Side-chain swaps in a minibinder against a fructose-specific PTS IIA component

The binder covers a patch of mixed loop and helix on its target, the fructose-specific IIA component of a phosphotransferase system (PTS) from the Terrabacteria group. On one side of the patch is a glycine-rich loop that begins with a phenylalanine. On the other is a helix presenting leucines, serines, an arginine and a methionine. All structures and binding outcomes here are computer predictions, not measurements.

Target sequence: MQLTQLINENLVNLNLKSSTKEEVIKELVSVLDENDRLLDRDALEKAVFEREKTFSTGIGMGVAIPHGKSSGVKQPSLVFGRKLEGIDFESTDGKPAKIFFLIAVPENSDAAHLKLLSKLSRSLMHEEIRNKLLEAKEKHEIIDILNQGGEL

Starting design, a helical minibinder of 70 residues: MEEEIRRKIREAARKLKNTEDGAKLHLAYIYAVEGGNEEARRELEEILDRAETAEEIAEAVKRAVERFFR

In silico complex, binder last:
């Protein structure tokens, strides 16, 4: 299973409008809702916020990976979001998050999707990948970068 | 059980306030706990039970992440 099976250009938002952690999670969830990926938006939002209470998914270096497993999700989906100004995501390194990957999976999903999340997160520790995501001008570039990162 | 490992992760995260060590703890948690890898979960639990200092946690977590994502 490859990351590009979870995301397409319609699930890319290059210019998030949110200014807070709560707002950005809701804006990312709205991308899924607008693309018919959800059975119950409130259920997914609740699951993502409950996961954040464990400890922030702001993993540092400008990256956050909010995620949730919920019966409100129709199919495994990945959303990319970017806010170049940065959003306080309570990251452990104290830096604002600019790159966002929301991962939503159905309640009965195979744990393999979470392993893909882990592989993506490791790729995001590479500065070259992060810089490409920040510099991308078109949505298809995000998809291309993710294909390249999966090979690395 | 699951509540206890989450508590230990939060405690470890508070000790690891620098960027790279905190990121590695996040990756270890995602792979081992959220990914449902029982062997990795046991390894992470042992690290959190035995390591007492931020330096010990950071080094052990670094090695675990290197194995998990080979």
């Amino acid at each position: 299973m490859q990351l590009t099976q979870l995301i397409n250009e319609n699930l890319v938002n290059l210019n998030l409008k949110s200014s807070t952690k709560e707002e950005v999670i809701k804006e990312l969830v709205s991308v899924l809702d607008e693309n018919d990926r959800l059975l119950d938006r409130d259920a997914l939002e609740k699951a993502v916020f409950e996961r954040e209470k464990t400890f922030s998914t702001g993993i540092g270096m400008g990256v956050a990976i909010p995620h949730g497993k919920s019966s409100g999700v129709k199919q495994p989906s990945l959303v990319f979001g970017r806010k170049l100004e940065g959003i306080d995501f309570e990251s452990t390194d104290g830096k604002p998050a600019k790159i966002f990957f929301l991962i939503a999976v159905p309640e009965n999903s195979d744990a393999a999707h979470l392993k893909l999340l882990s592989k993506l997160s490791r790729s995001l520790m590479h500065e070259e990948i992060r810089n490409k995501l920040l510099e991308a001008k078109e949505k298809h570039e995000i998809i291309d970068i993710l294909n390249q990162g999966g090979e690395l | 059980m699951e509540e206890e490992i989450r508590r230990k992760i939060r405690e470890a995260a508070r000790k690891l306030k620098n960027t790279e060590d905190g990121a590695k703890l996040h990756l270890a948690y995602i792979y081992a706990v959220e990914g449902g890898n029982e062997e990795a979960r046991r390894e992470l639990e042992e690290i959190l039970d035995r390591a007492e200092t931020a330096e010990e946690i950071a080094e052990a977590v670094k090695r675990a992440v290197e194995r998990f994502f080979r």

At the start, the binder's first helix lays Arg6 and Arg10 against target Thr54, and Ile9 against target Phe55. Its second helix spans the patch, with His26 and Tyr29 on the target's loop, Ala23, Lys24, Leu27 and Ile30 on the target's helix, and Glu34 reaching target Arg51 and His67. Each variant makes one or more swaps in the parent, meaning the best design so far, and is compared with it.

With I9W installed, the design is predicted to be about equivalent to the parent. Tryptophan in the first helix rests against target Phe55, as isoleucine does. Elsewhere, binder Arg6, His26 and Ile30 pick up contacts, while binder Thr19 lets go of target Met61 and Asp93. The larger ring brings no evident net benefit, and Ile9 stays.

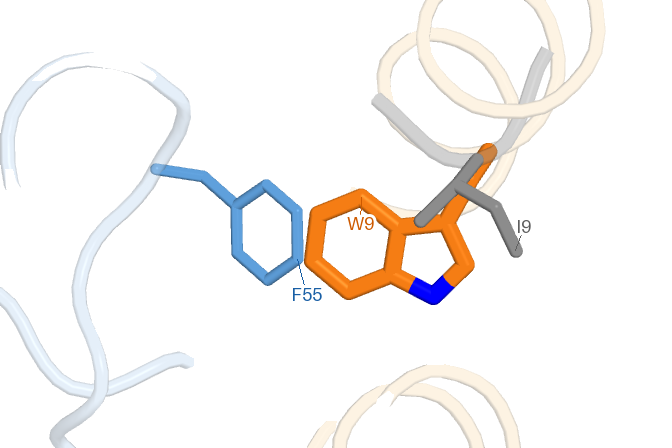
I9W beside target Phe55, with the old side chain in gray, the new one in orange and the target's residues in blue. Each close-up shows one of several predicted models, with close polar atoms joined by dashes; the text counts only contacts that most of the models share.

Of the parent and the A23R/F69L variant, the better predicted binder is the parent, by a wide margin. In the parent, Ala23 of the second helix meets target Met125, while Phe69, near the binder's C-terminus, touches target Ser118 and hydrogen-bonds through its backbone to target Arg122. The variant cannot be placed reliably on the target, so its contacts cannot show which swap does the damage. Neither is kept.

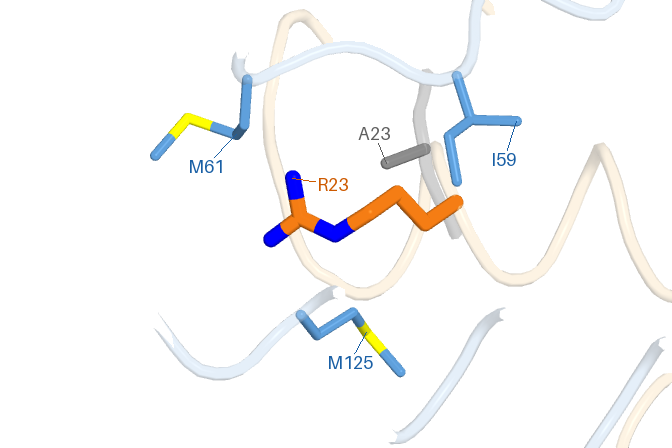
The A23R swap, with target Ile59, Met61 and Met125.

The predicted consequence of R10K/E34Y is weakened binding. Binder Arg10 lies against target Thr54 in the parent, and binder Glu34 forms a salt bridge with target Arg51 and a hydrogen bond with target His67. A neutral tyrosine cannot replace that charge pair, which is a plausible cause. However, the variant's placement is uncertain and the lysine may contribute too. The parent stands.

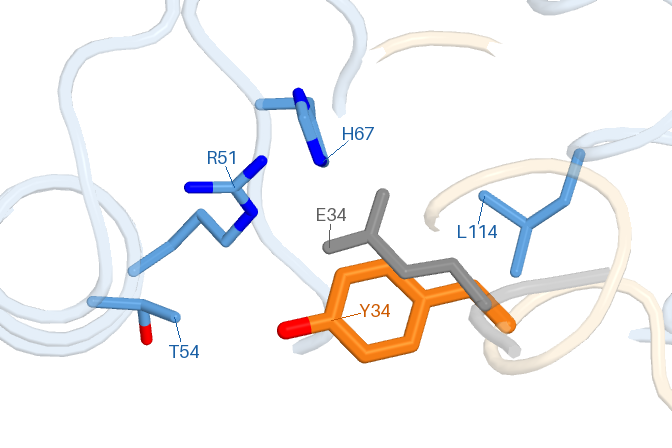
E34Y with target Arg51, Thr54, His67 and Leu114, the variant laid onto the parent's pose.

With K17S in place, the design is expected to bind about as well as the parent. Position 17 sits in a binder loop, where neither lysine nor serine keeps a steady hold on the target, which probably explains the tolerance. Binder Tyr31 gains a contact with target Leu114 to little apparent effect, and the swap is not carried forward.

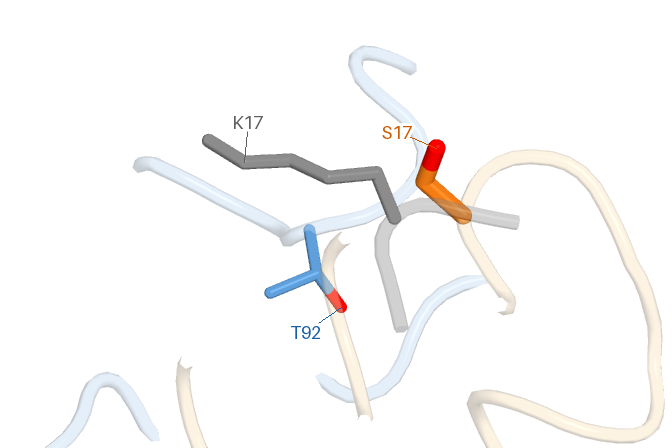
K17S, shown with target Thr92.

Between the parent and the L27M variant, the prediction favors the variant by far. Leucine in the second helix touches target Ser121 and Arg122. Methionine keeps Ser121 and trades Arg122 for target Ile59, Leu124 and Met125. Its longer, unbranched side chain seems able to reach hydrophobic residues on both the target's loop and its helix. The binder shifts as well: its Ala23 settles against target Gly60 and Met61, and its Asn18 forms a backbone-to-backbone hydrogen bond with target Thr92, while its Arg10 and Thr19 give up some contacts. This variant becomes the parent.

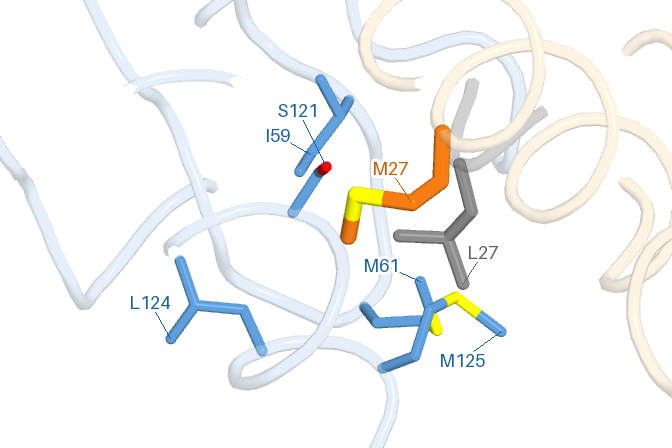
L27M among target Ile59, Met61, Ser121, Leu124 and Met125, with the old binder laid onto the new pose.

The computed consequence of A23R, now on its own, is greatly weakened binding. Binder Ala23 nestles against target Gly60, Met61 and Asp93, whereas arginine lies against target Met125. The binder moves, losing the hydrogen bonds from its Arg10, Asn18 and His26 to the backbone of target Thr54, Thr92 and Gly58, respectively. The likely reason is that a long side chain cannot fit where the methyl group sits. Ala23 is retained.

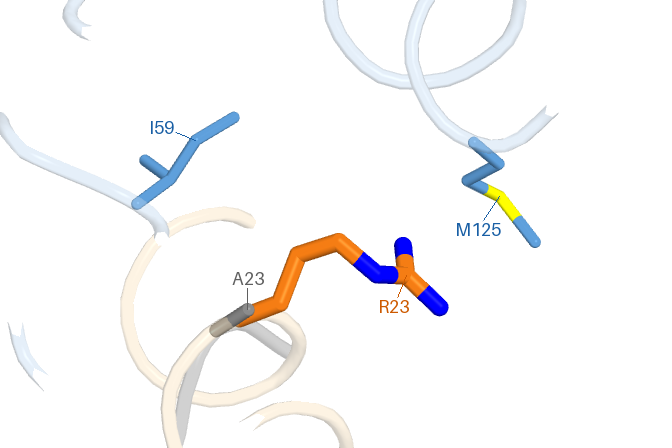
A23R with target Ile59 and Met125, the old binder overlaid on the new pose.

With A23K installed, the design is predicted to be a far inferior binder. No dependable arrangement of the complex emerges, so there are no new contacts to set against those of alanine. Lysine is slimmer at its tip than arginine, but presumably still too long for the space beside target Gly60, Met61 and Asp93, even with an aspartate there to complement its charge. The swap is dropped.

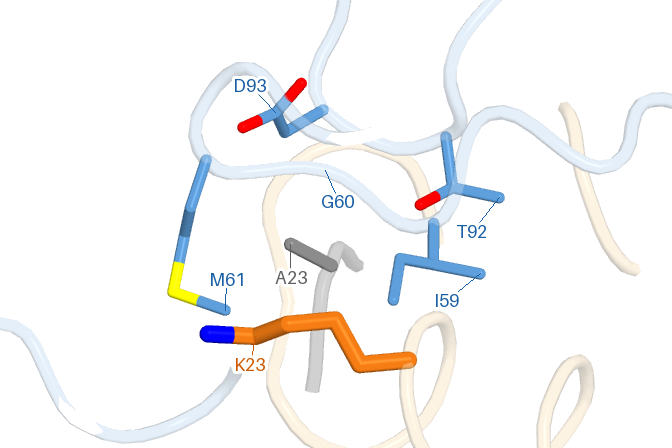
A23K with target Ile59, Gly60, Met61, Thr92 and Asp93.

Of the parent and the A23E/H26F variant, the parent is modelled as much the better binder and is kept. Its His26, one helical turn from Ala23, touches target Phe55 and Ile59 and hydrogen-bonds to the backbone of target Ser56 and Gly58. Phenylalanine cannot form those bonds, and glutamate adds bulk and charge at position 23. Either could be costly, and with no trustworthy structure for the variant the two cannot be separated here.

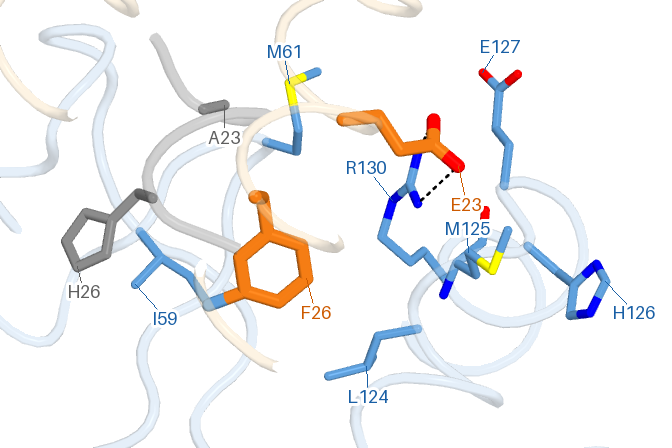
H26F and A23E, with target residues including Ile59, Met61, Leu124, Met125 and His126.

The expected consequence of Y29R is much weaker binding. Binder Tyr29, in the second helix, lies against target Phe55, and the arginine variant has no well-defined position on the target. A charged group may be a poor substitute in the largely nonpolar surroundings of that ring, though there are no new contacts to confirm this. The parent is unchanged.

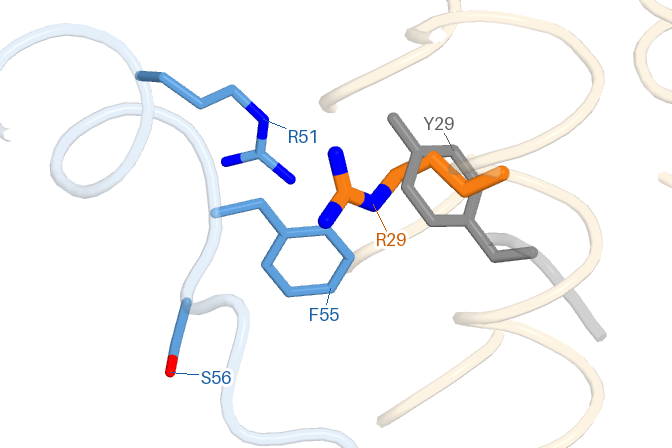
Y29R with target Arg51, Phe55 and Ser56.

Carrying A23E alone, the design is predicted to bind far less well. Glutamate leaves alanine's site at target Gly60, Met61 and Asp93 for target Ile59 and Met125. The binder shifts, and its Arg10 and His26 lose their hydrogen bonds to the backbone of target Thr54 and Gly58. Since both positive and negative side chains fare badly here, size is a likelier explanation than the sign of the charge. Alanine stays.

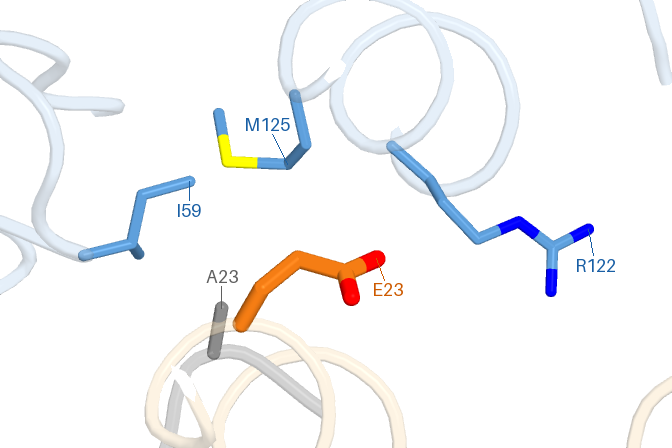
A23E with target Ile59, Arg122 and Met125, the old binder laid onto the new pose.

Of the parent and the A13L variant, the better predicted binder is the variant. Position 13, in the first helix, meets target Phe55 in both, but leucine offers more nonpolar surface and probably covers the ring more fully. Binder His26 also gains a contact with target Thr57, and binder Ile30 exchanges target Ile65 for Leu117. A13L joins L27M in the parent.

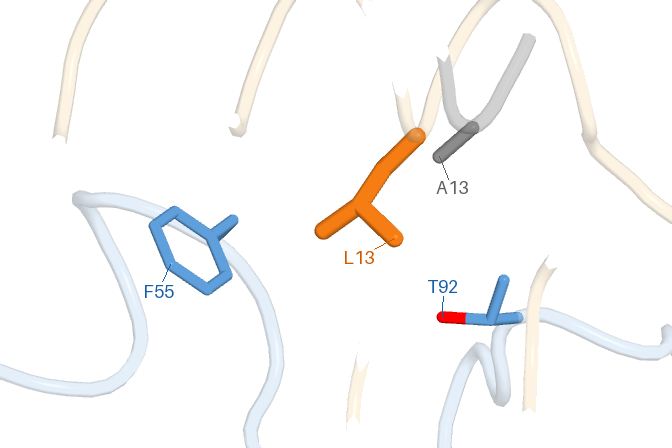
A13L with target Phe55 and Thr92.

The modelled consequence of I9V is essentially preserved binding. Valine is one carbon shorter than isoleucine and only grazes target Phe55. Together with the tryptophan result, this suggests that binder position 9 is a secondary contact that accepts hydrophobic side chains of quite different sizes. The parent keeps Ile9.

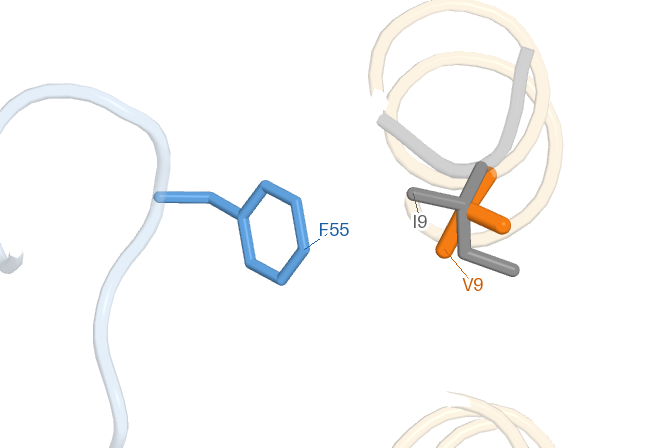
I9V beside target Phe55.

With N37D installed, the design is expected to be an inferior binder. Asn37, in the loop after the binder's second helix, hydrogen-bonds to target Ser118, while aspartate makes no lasting contact with the target. The two are nearly the same shape, so the loss of the amide's hydrogen-bond donor, or the added charge, is the probable cause. Asn37 remains.

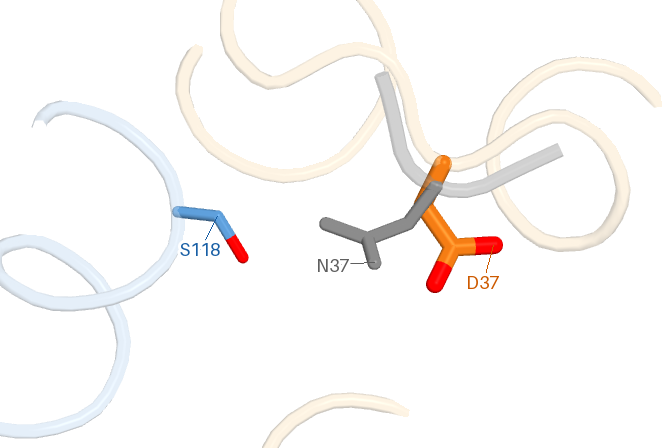
N37D beside target Ser118.

Between the parent and the G35L variant, the prediction strongly favors the parent. Gly35, late in the binder's second helix, only brushes target Leu114, Leu117 and Ser118. Leucine reaches target His67 and Ile103 instead, and some contacts appear elsewhere. However, binder Ala23 parts from target Gly60 and Asp93, and binder His26 loses a hydrogen bond to target Thr92. Bulk at one end of the helix appears to unseat the other end, so glycine is kept.

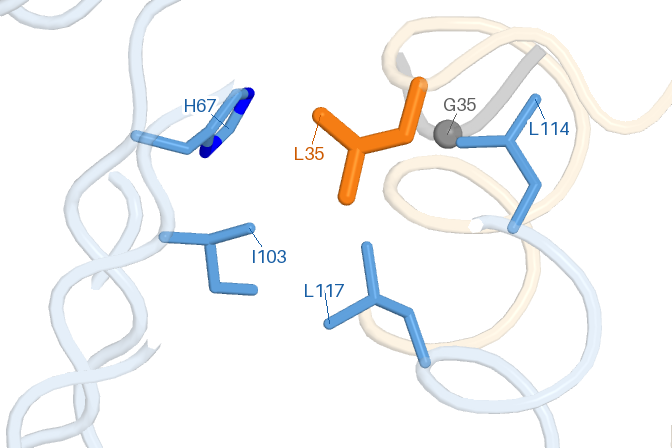
G35L with target His67, Ile103, Leu114 and Leu117, the old binder overlaid on the new pose.

The predicted consequence of G35Y/F69L is a large loss of binding strength. In the parent, Gly35 sits close to the target's helix and Phe69 rests on target Arg122 and Met125. The variant's binding geometry is unresolved. Crowding by tyrosine would agree with the leucine result at position 35, but removing the ring at position 69 may also matter. Neither swap is taken up.

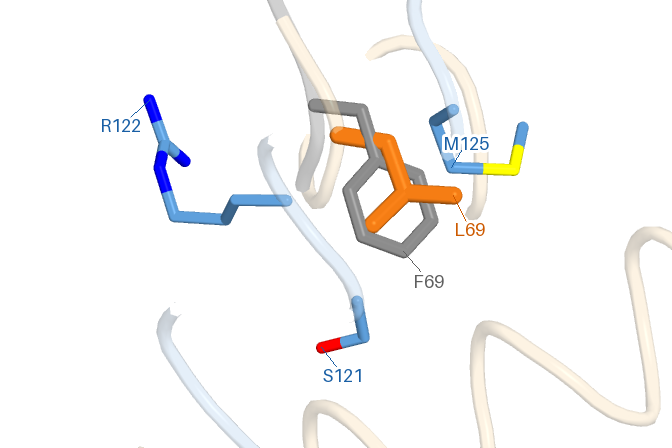
F69L with target Ser121, Arg122 and Met125, the variant laid onto the parent's pose.

With L13Y in place, the design is computed to be a much poorer binder. Tyrosine keeps leucine's contact with target Phe55 and adds target Thr92, while binder Arg10 and Ile30 gain contacts with target Thr54 and Ile65. These gains do not explain the result. Possibly the rigid ring and its hydroxyl fit poorly in a space that accepts alanine and suits leucine. Leu13 stays.

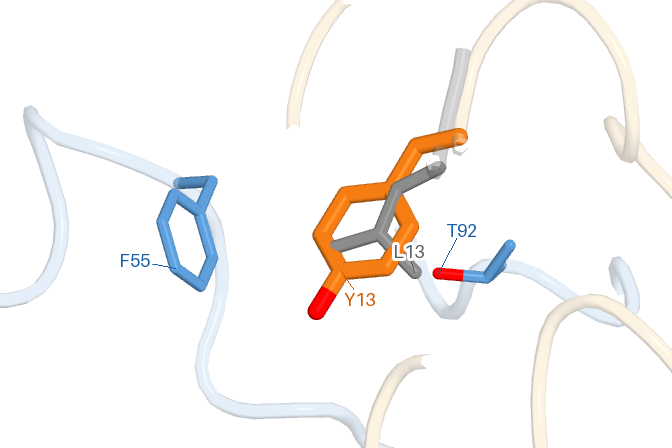
L13Y with target Phe55 and Thr92.

Of the parent and the R6L/Y29V variant, the variant is predicted to bind better. Arg6, in the first helix, makes only glancing contact with target Phe55, whereas leucine lies against both Thr54 and Phe55 of the target. Valine at binder position 29 keeps tyrosine's contact with that ring. Binder Met1 now joins them there, and binder Phe69 adds target Ser121. A snugger aliphatic shell around target Phe55 is a reasonable interpretation, but neither swap is tested alone, so the credit belongs to the pair. Both pass into the parent.

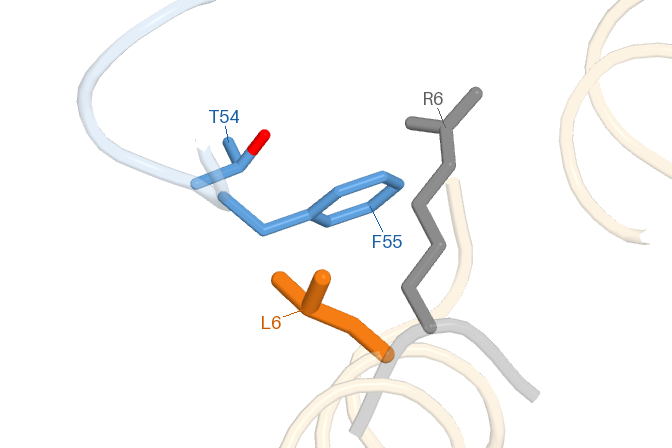
The R6L swap, with target Thr54 and Phe55.

The expected consequence of H26F by itself is severely weakened binding. Binder His26 hydrogen-bonds to target Thr92 and to the backbone of target Ser56 and Gly58. Phenylalanine still finds neighbors in target Phe55, Thr57, Ile59 and Ile65, but makes none of those bonds. The binder shifts, and its Ala23 comes away from target Gly60, Met61 and Asp93. Histidine's polar ring seems to hold the helix in register with the target's loop, and it is retained.

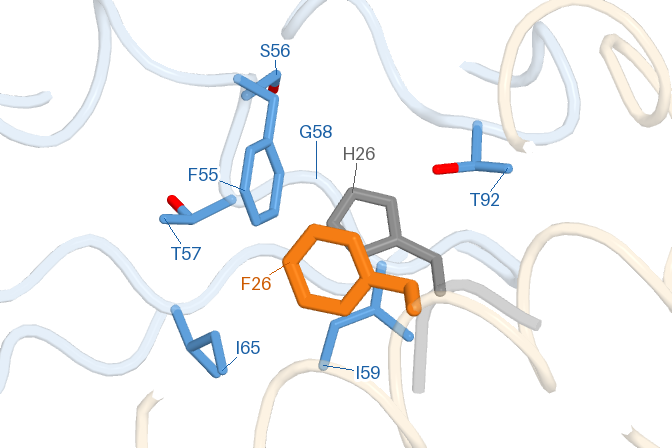
H26F among target Phe55, Ser56, Thr57, Gly58, Ile59, Ile65 and Thr92.

With F69T installed, the design is predicted to be a far inferior binder. Binder Phe69 spans target Ser121, Arg122 and Met125, while threonine reaches only Met125. Binder Ile30 also loses target Leu117. A small polar side chain probably leaves bare a stretch of the target's helix that the broad ring covers. Phe69 is kept.

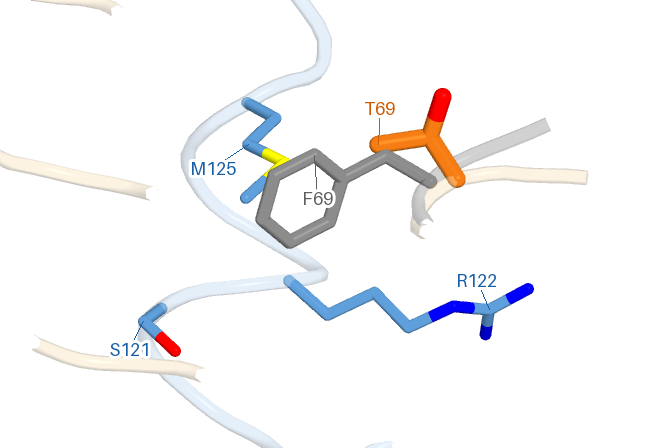
F69T with target Ser121, Arg122 and Met125.

The best design overall is R6L/A13L/L27M/Y29V. It is predicted to bind far better than the start, and its interface is modelled with confidence.

Final sequence: MEEEILRKIREALRKLKNTEDGAKLHMAVIYAVEGGNEEARRELEEILDRAETAEEIAEAVKRAVERFFR

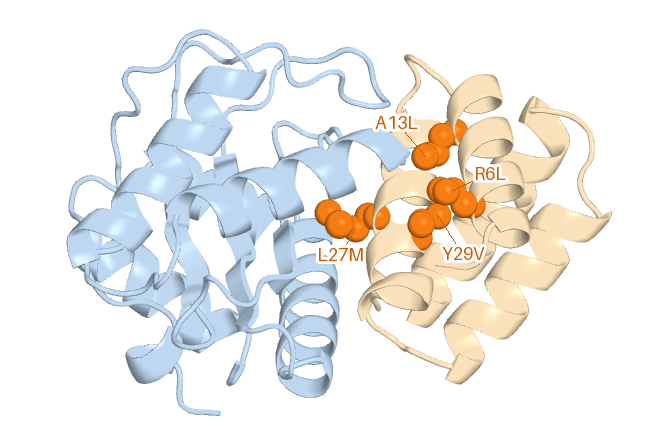
The whole final complex, with the target in pale blue, the binder in pale orange and the side chains that differ from the start as orange spheres.

The predictions favor a binder that covers two hydrophobic areas on this target. One is target Phe55, surrounded by binder Met1, Leu6, Ile9, Leu13 and Val29. Leucine does better than alanine or tyrosine at position 13, Leu6 and Val29 are supported as a pair, and position 9 tolerates both valine and tryptophan. The other area runs from target Ile59 to the helix bearing target Leu124 and Met125. There the predictions prefer a flexible methionine at binder position 27, with phenylalanine at position 69 lying along the target's helix.

The favored polar contacts are binder His26 with the backbone of the target's loop, and binder Asn37 with target Ser118. Binder Glu34, facing target Arg51 and His67, also looks worth keeping, although the evidence comes only from a double swap. Where the binder's second helix runs close to the target, the predictions favor very small residues, alanine at position 23 and glycine at position 35. They argue against bulk at either site, arginine at 29, tyrosine at 13, aspartate at 37, threonine at 69, and giving up the hydrogen bonds of His26 for a purely hydrophobic ring.